The binder covered a surface of the bacterial peptidase S24 made of short β-strands and their connecting loops. An extended stretch near the target's N-terminus offered backbone for strand pairing, with arginines at one end and a hydrophobic patch alongside.

Target sequence: MSISVLPRRRPLITDGSIASIHGLEIGAERSLPIFSMGVSAGFPSPAEDHLEGRLDLNEHLIPRPTSTFFVRAAGDSMIQAGIFDGDLLVVDRSIEQRKGRIVIASLHGEFTLKRLWQDGGQIELRPENENYESIKVTVDDAFAVWGVVTYVIHKL

Starting binder sequence: GNSSGKVAAFPFKDLEELEKFVKKIEKKFGGKVKIEMFPFPQGDYIYLIVNVDDPEVKEEIIELWDEFIEEEEQ

Structure prediction before any mutation:
């Protein structure tokens, strides 16, 4: 051991762009009709046996459940990418982390939501808001990508 | 605490260490406060992801973790 001053393990806390992180819990299958035309304010009874076509949101949004988790976005650092405070993000750990992807990452003891940029060995974490500064990642940083954001779900 | 969000993540070397810490959280806070927790492997660690609304409780959990890790690394 060449060093006796290794940093203690430390918690990761949010940088303000991530409110919460959630794992996937697979429950009973739930399917939604795709072709429900002419629906009034009083939706028909969910007698699903009478509907054509069904949308399974889990299957649609989560093609790889064992590598998927969820994040609640916070703040406004990613608004130019269409990600707003309180949005639910679907994150997939199995997707290759290439430049241009929006990622959940840890850096400097913090969780962060940023667009990944890579050029000639230089890694940069870029907000999608002109009022925020990009972060250049050096080789000595404790940097890791936790997953790639695949969907944003915005509740009205 | 100095975070505006609910989330903190705590690194453990294995599930046994993580479960010991979960038991300490449950003993101190069980039935008093809603705390969401789940294990999350990442890199060389298994993290306990913790979401808790009350920032004072989050800070108390961080302090509890500091004490726990000091004992485990003796």
């Amino acid at each position: 051991m060449s060093i006796s001053v290794l940093p203690r393990r430390r918690p990761l806390i949010t940088d303000g762009s991530i409110a919460s992180i959630h794992g996937l819990e697979i429950g009973a299958e739930r399917s939604l009709p795709i072709f429900s035309m002419g629906v009034s304010a009083g939706f028909p009874s969910p007698a699903e046996d009478h509907l054509e076509g069904r949308l399974d949101l889990n299957e649609h949004l989560i093609p790889r459940p064992t590598s998927t988790f969820f994040v609640r976005a916070a703040g406004d650092s990613m608004i130019q990418a269409g990600i707003f405070d309180g949005d639910l993000l679907v994150v997939d750990r199995s997707i290759e982390q290439r430049k241009g992807r929006i990622v959940i990452a840890s850096l400097h003891g913090e969780f962060t939501l940023k667009r990944l940029w890579q050029d000639g060995g230089q890694i940069e974490l870029r907000p999608e808001n002109e009022n925020y500064e990009s972060i250049k990642v050096t080789v000595d940083d404790a940097f890791a990508v936790w997953g790639v954001v695949t969907y944003v779900i915005h509740k009205l | 605490g100095n975070s505006s969000g609910k989330v903190a993540a705590f690194p453990f070397k294995d599930l046994e260490e993580l479960e010991k810490f979960v038991k300490k959280i449950e003993k101190k806070f069980g039935g008093k406060v809603k705390i969401e927790m789940f294990p999350f492997p990442q890199g060389d660690y298994i993290y306990l992801i913790v979401n808790v609304d009350d920032p004072e409780v989050k800070e108390e959990i961080i302090e509890l973790w500091d004490e726990f890790i000091e004992e485990e690394e003796q």

The binder's first strand paired with target Leu12 and Ala19. Binder Phe40, Gln42 and Tyr47 gathered around target Trp146, while binder Glu17, Trp65 and Glu73 met target Arg9. All structures and effects on binding described here are computed estimates, and none was measured. Each mutant was made from, and compared with, the best design so far, called the template.

## A9P/P11T/Y47F/N51V

The A9P/P11T/Y47F/N51V mutant was strongly disfavored by the calculation. No reliable pose emerged. Proline lacks the amide hydrogen that binder Ala9 could offer in pairing with target Leu12, and valine lacks the side-chain amide with which binder Asn51 bonded to the backbone of target Ile21. Either loss could have mattered, as could the changes facing target Arg9 and Trp146.

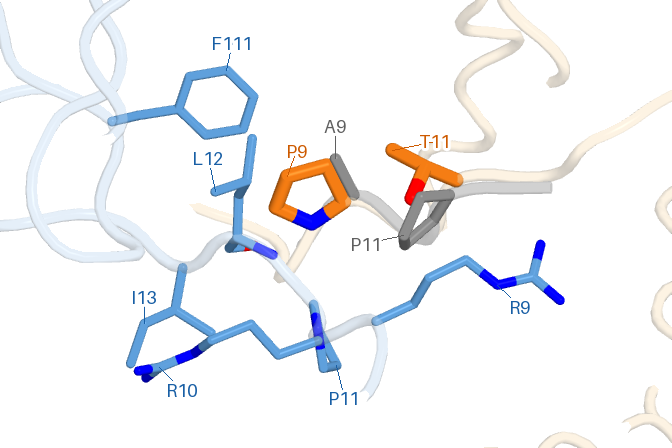
P11T and A9P laid onto the earlier pose near target Arg9, Leu12 and Phe111, with old side chains gray, new ones orange and target residues blue. Throughout, dashed lines are the polar contacts of just the one model drawn; the text counts only contacts that most of the models share.

## A9F

A9F was expected to be a much weaker binder. Alanine had touched target Phe111, and the larger ring also reached target Leu12, Ile21 and Trp146. However, binder Lys6 and Val7 lost their backbone hydrogen bonds to target Ala19. The added bulk probably pried the neighboring strand pairing apart.

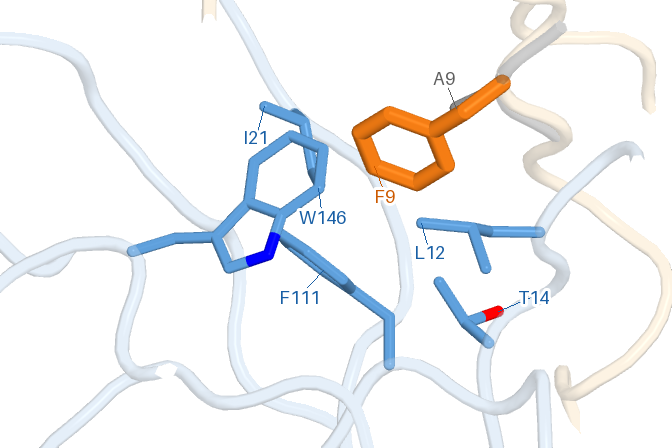
A9F among target Leu12, Ile21, Phe111 and Trp146.

## A8L/F40Y/P41D/E73A

Together, A8L/F40Y/P41D/E73A were expected to reduce affinity sharply. Binder Leu8 gained packing against target Ile13, and the Tyr40 hydroxyl allowed hydrogen bonds to target Arg93 and the Trp146 backbone. Against these gains, Ala73 gave up the salt bridge to target Arg9, and binder Val7 came away from target Ala19. No single mutation could be blamed.

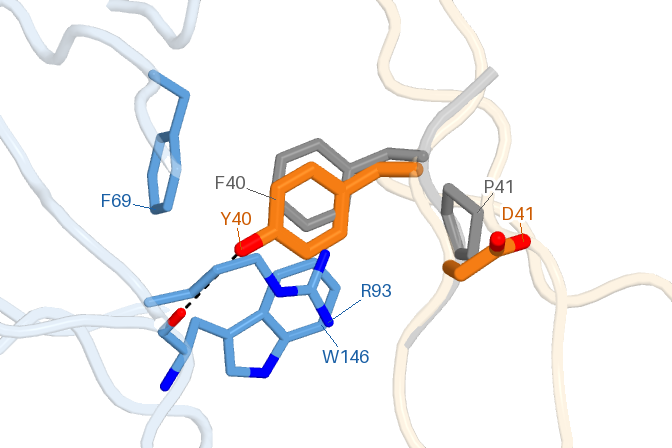
F40Y and P41D beside target Phe69, Arg93 and Trp146.

## A9G

A9G was expected to enhance affinity, and it became the template. Glycine kept the backbone pairing with target Leu12 but no longer touched target Phe111. Binder Val7 now reached that ring, and binder Ile49 met target Trp146. Taken with A9F, this suggested a cramped site where even a methyl group held the surfaces apart.

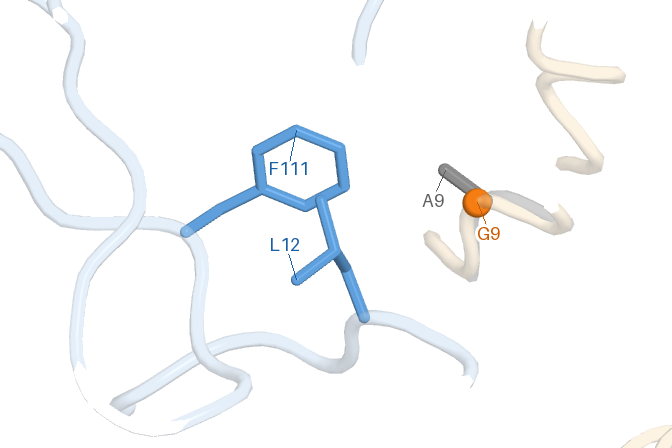
A9G beside target Leu12 and Phe111.

## F38L/Q42G

The calculation heavily disfavored F38L/Q42G. Binder Phe38 had lain across target Ile21, His22 and Gly23, whereas leucine reached only Gly23. Glycine at binder position 42 abandoned the hydrogen bonds to target Arg93 and the Val145 backbone, along with packing on Trp146. Both sites lost contact, so their shares of the penalty remained unknown.

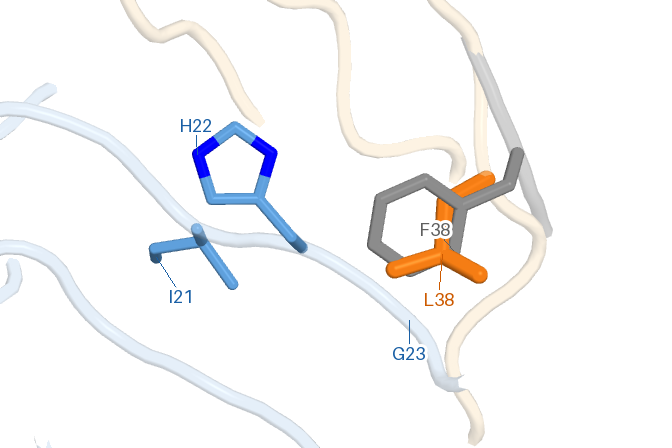
F38L beside target Ile21, His22 and Gly23.

## G5Y

G5Y was expected to bind far more weakly. Binder Gly5, in the loop leading into the first strand, had only grazed target Thr14 and Ala19, and the mutant could not be placed with confidence. Tyrosine may have been too large, or the backbone may have needed the flexibility of glycine.

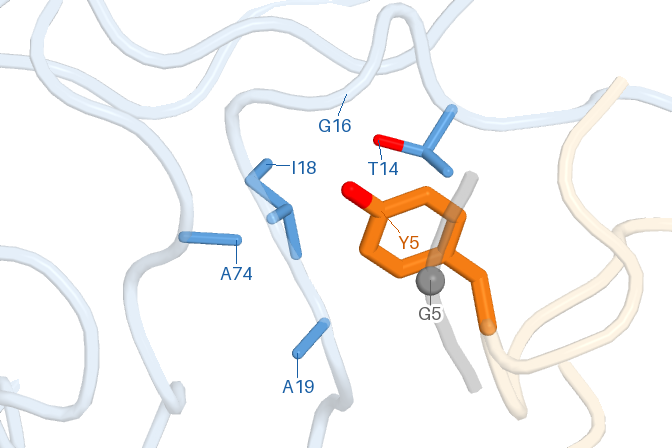
G5Y near target Thr14, Ile18 and Ala19.

## K6R/F40K

K6R/F40K was predicted to reduce affinity greatly. Binder Arg6 preserved the backbone bond to target Ala19. Lys40, in the binder's loop, still lay against target Phe69 and Trp146, but it put a positive charge near target Arg93, where phenylalanine had packed. Repulsion was the likelier cause, although the mutations were not separated.

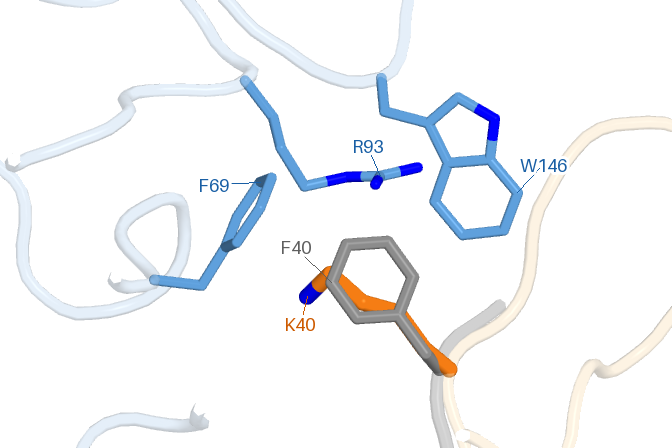
F40K among target Phe69, Arg93 and Trp146.

## F40S

The F40S mutant was expected to be a weaker binder. Phenylalanine had filled the space between target Phe69, Arg93 and Trp146, while serine scarcely reached Trp146. Binder Val7 also lost its pairing with target Ala19. This patch apparently needed a large nonpolar side chain.

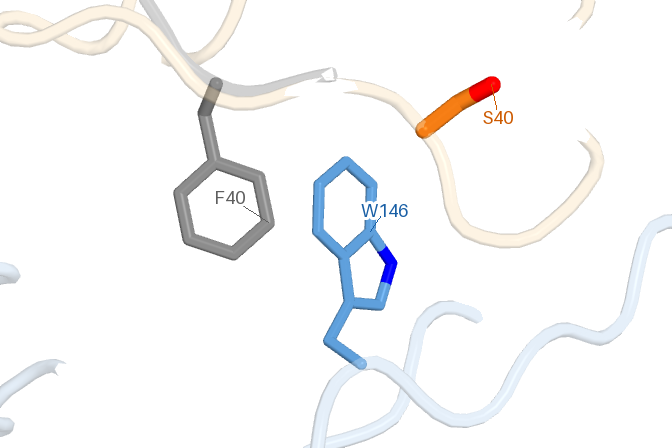
F40S near target Trp146, with the old binder laid onto the new pose.

## Q42E/Y45N/Y47L/W65I

Q42E/Y45N/Y47L/W65I was strongly disfavored by the calculation, which found no dependable pose. Binder Tyr45 and Trp65 had rested on target Arg9, and binder Tyr47 on target Leu12 and Trp146. Aromatic faces suit both arginine and hydrophobic surfaces, so their joint removal plausibly outweighed any attraction between binder Glu42 and target Arg93.

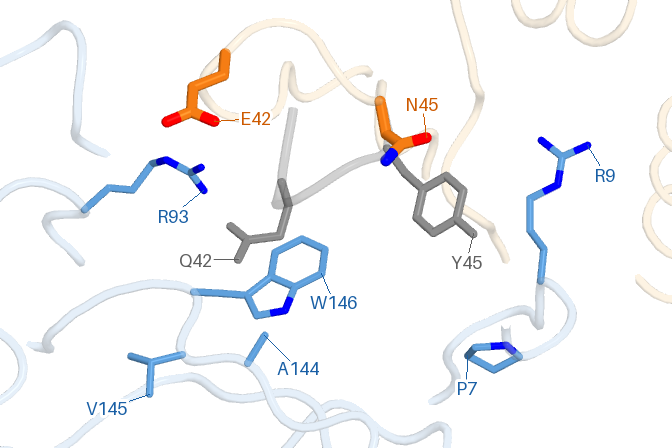
Q42E and Y45N laid onto the earlier pose near target Arg9, Arg93 and Trp146.

## K13R/N51E/W65A/E73D

For K13R/N51E/W65A/E73D, the expectation was much weaker binding. The placement was uncertain, leaving only the old contacts as a guide. Binder Ala65 could hardly cover target Arg9, Arg10 and Pro11 as tryptophan had, and Asp73 had a shorter reach toward Arg9. Binder Glu51 also lacked the hydrogen-bond donor of asparagine, which had bonded to the target Ile21 backbone.

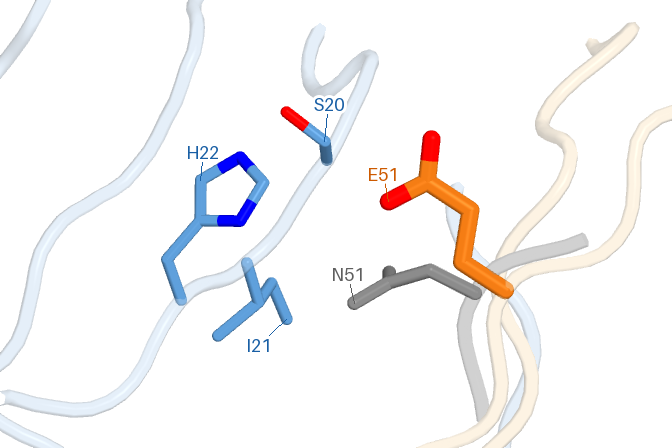
N51E beside target Ser20, Ile21 and His22.

## V7A/I35M

V7A/I35M was favored by the calculation and replaced the template. Binder Ala7 still packed against target Ser20 and Ile21, but let go of Ala19 and Phe111, and binder Ile49 moved from target Trp146 to Phe111. Position 35, on the binder's second strand, made no lasting contact as either residue. These contacts did not explain the gain.

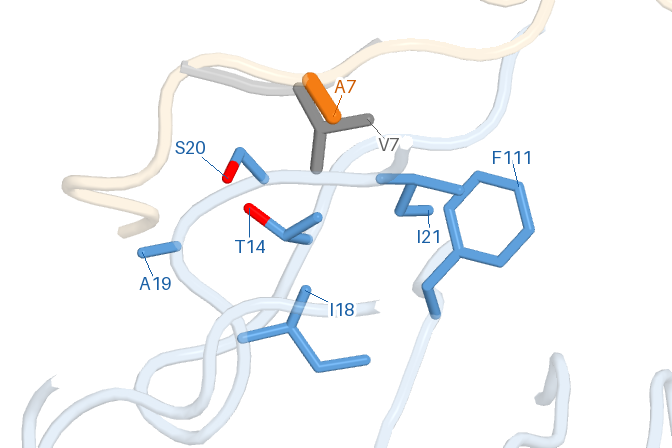
V7A near target Ala19, Ser20, Ile21 and Phe111.

## F10Y

F10Y was expected to leave affinity about the same, and was not kept. Either ring at this position on the binder's first strand packed against target Pro11. The added hydroxyl found no partner on the target.

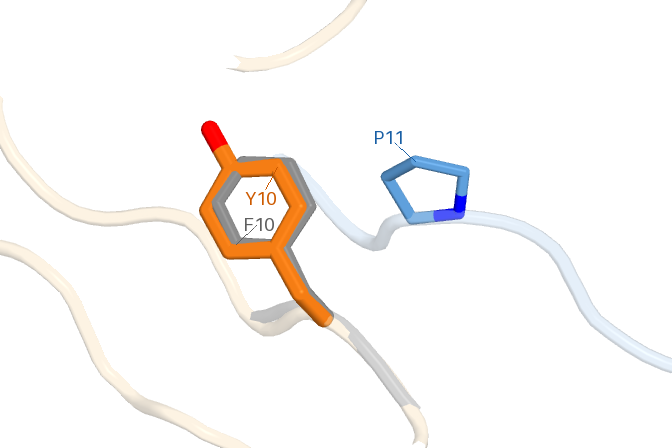
F10Y beside target Pro11.

## F10W/P11G/E36Q/F40M

The F10W/P11G/E36Q/F40M mutant was expected to be a far weaker binder. No trustworthy pose was obtained. Glycine removed the rigid ring that binder Pro11 had set against target Arg9 and Arg10, and methionine replaced the aromatic ring beside target Trp146. These were plausible causes, but the changes facing target Pro11 and His22 could not be excluded.

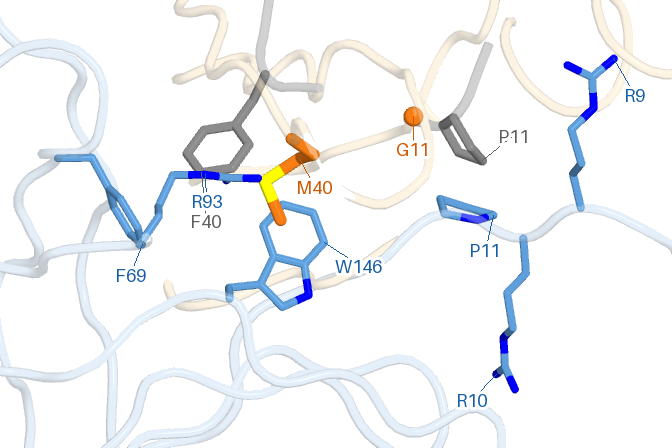
F40M and P11G laid onto the earlier pose near target Arg9, Arg10, Phe69 and Trp146.

## E36S

With E36S, predicted affinity hardly changed, and the template stood. Glu36, on the binder's second strand, had formed a hydrogen bond with target His22, while serine made no steady contact. That bond appeared to be worth little, perhaps because water could satisfy both partners.

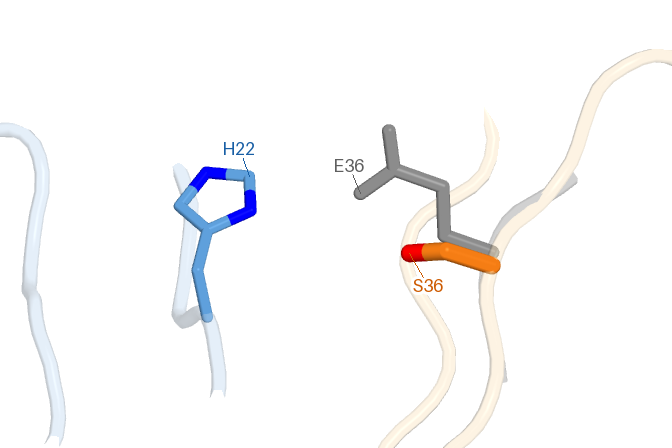
E36S near target His22.

## E36S/F38L/K58F/I69V

E36S/F38L/K58F/I69V was expected to be a stronger binder and was carried forward. The pose shifted. Binder Ser36 now bonded to the backbone of target Gly23, and binder Leu38 left target Ile21 and His22 for the aromatic rings of Phe69 and Trp146. On the binder's second helix, Phe58 packed against target Ile13, which lysine had not engaged, while the shorter Val69 drew back from target Arg9. Binder Ala7 gained backbone pairing with target Thr14.

E36S had been neutral alone, and F38L had been part of a disfavored pair. The benefit could therefore be assigned only to the combination in its new pose.

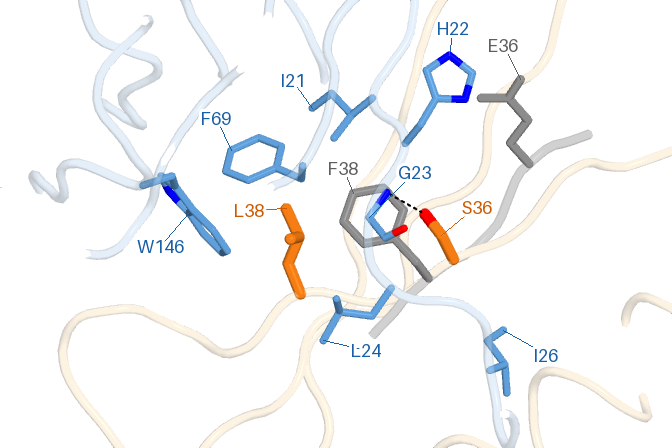
F38L and E36S near target Gly23, Phe69 and Trp146, with the old binder laid onto the new pose.

## A8M/P41K

The calculation disfavored A8M/P41K. Methionine, like alanine at binder position 8, only brushed the target. In the shifted template, binder Pro41 had packed against target Val145 and Trp146, and lysine traded this for a backbone bond to target Arg93. Binder Lys6 also lost its pairing with target Ala19, and binder Met37 left target Ile26. The proline may have helped hold the new arrangement.

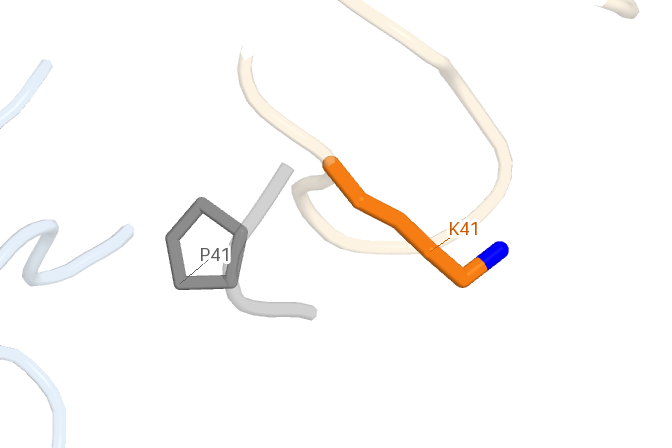
P41K, with the old binder laid onto the new pose and no target residue close enough to be drawn.

## A7E/P41A

A7E/P41A was expected to reduce affinity severely. Binder Glu7 bonded to the backbone of target Ile21, but the pairing of Ala7 with target Thr14 vanished, as did that of binder Lys6 with target Ala19. Binder Ala41 lost the packing on target Val145 and Trp146. A charge beside hydrophobic Ile21 and a looser loop could both have contributed.

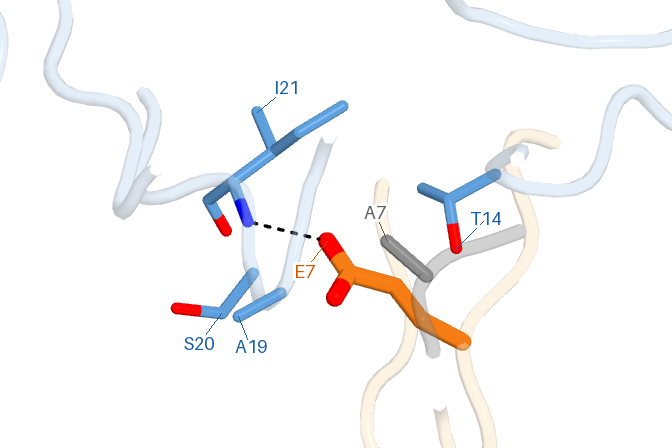
A7E among target Thr14, Ala19, Ser20 and Ile21.

## E17S

E17S made no appreciable difference to expected binding and was set aside. Serine on the binder's first helix could not maintain the salt bridge from Glu17 to target Arg9, and binder Pro11 lost its backbone bond to that arginine. Both interactions seemed dispensable, possibly because they were exposed to solvent.

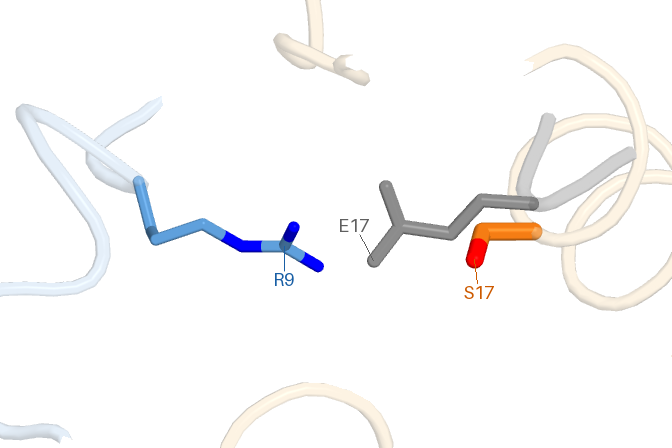
E17S near target Arg9.

## G5K/A7V/L38F/V69I

G5K/A7V/L38F/V69I was heavily disfavored by the calculation. Apart from G5K, these mutations restored starting residues, and the pose shifted again. Binder Phe38 returned to target Ile21 and His22, and Ile69 to target Arg9, while Lys5 made only glancing contact. Binder Val7 packed more widely than alanine but lacked its hydrogen bonds to target Thr14, and those from binder Lys6 to target Ala19 and binder Ser36 to target Gly23 disappeared. The added packing apparently did not make up for the lost backbone bonds.

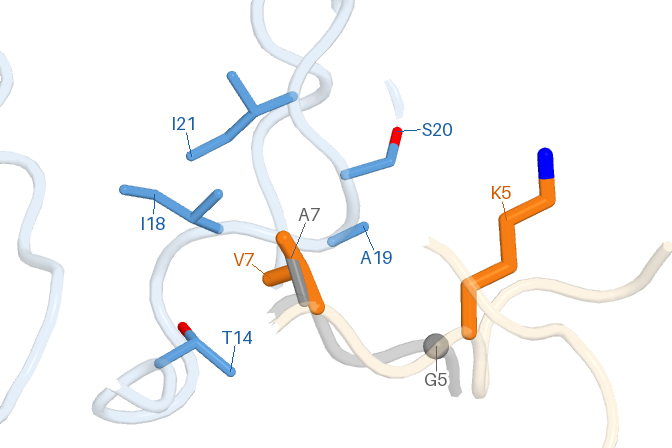
A7V and G5K near target Thr14, Ala19, Ser20 and Ile21.

## The resulting design

The best design carried V7A/A9G/I35M/E36S/F38L/K58F/I69V. It was expected to be a far stronger binder than the starting design, and its interface was predicted with confidence.

Final binder sequence: GNSSGKAAGFPFKDLEELEKFVKKIEKKFGGKVKMSMLPFPQGDYIYLIVNVDDPEVFEEIIELWDEFVEEEEQ

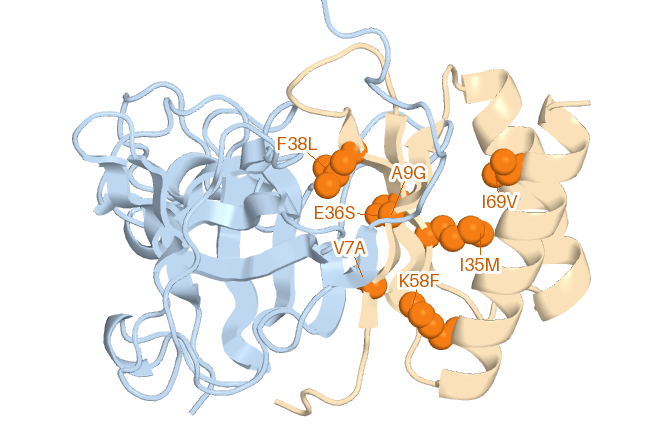
The whole final complex, with the target pale blue, the binder pale orange and side chains that differ from the start as orange spheres.

The predictions favored a binder that laid its backbone closely along the target's strands. Binder Lys6, Ala7 and Gly9 paired with target Ala19, Thr14 and Leu12, and binder Met37 with target Leu24. Small residues suited this approach, most clearly glycine at position 9. Glycine at position 5 was also preferred to tyrosine, while the case for alanine at position 7 rested on combined mutations.

Around this pairing, the favored design supplied nonpolar side chains. Binder Leu38, Phe40, Pro41 and Tyr47 surrounded target Trp146, Ile49 covered target Ile21 and Phe111, and Phe58 met target Ile13. Binder Phe10 and Trp65 lay against target Pro11, with tyrosine equally acceptable at position 10. Binder Ser36, Gln42 and Asn51 added hydrogen bonds to the target backbone, although their individual worth in this pose was not established.

The calculations argued against bulk at binder positions 5 and 9, a small polar residue at 40, and the removal of several interface aromatics at once. Less directly, they argued against positive charge near target Arg93 and against replacing binder Pro41. The salt bridge from binder Glu17 to target Arg9 appeared optional, and additional side-chain contacts were generally disfavored when they came at the expense of strand pairing.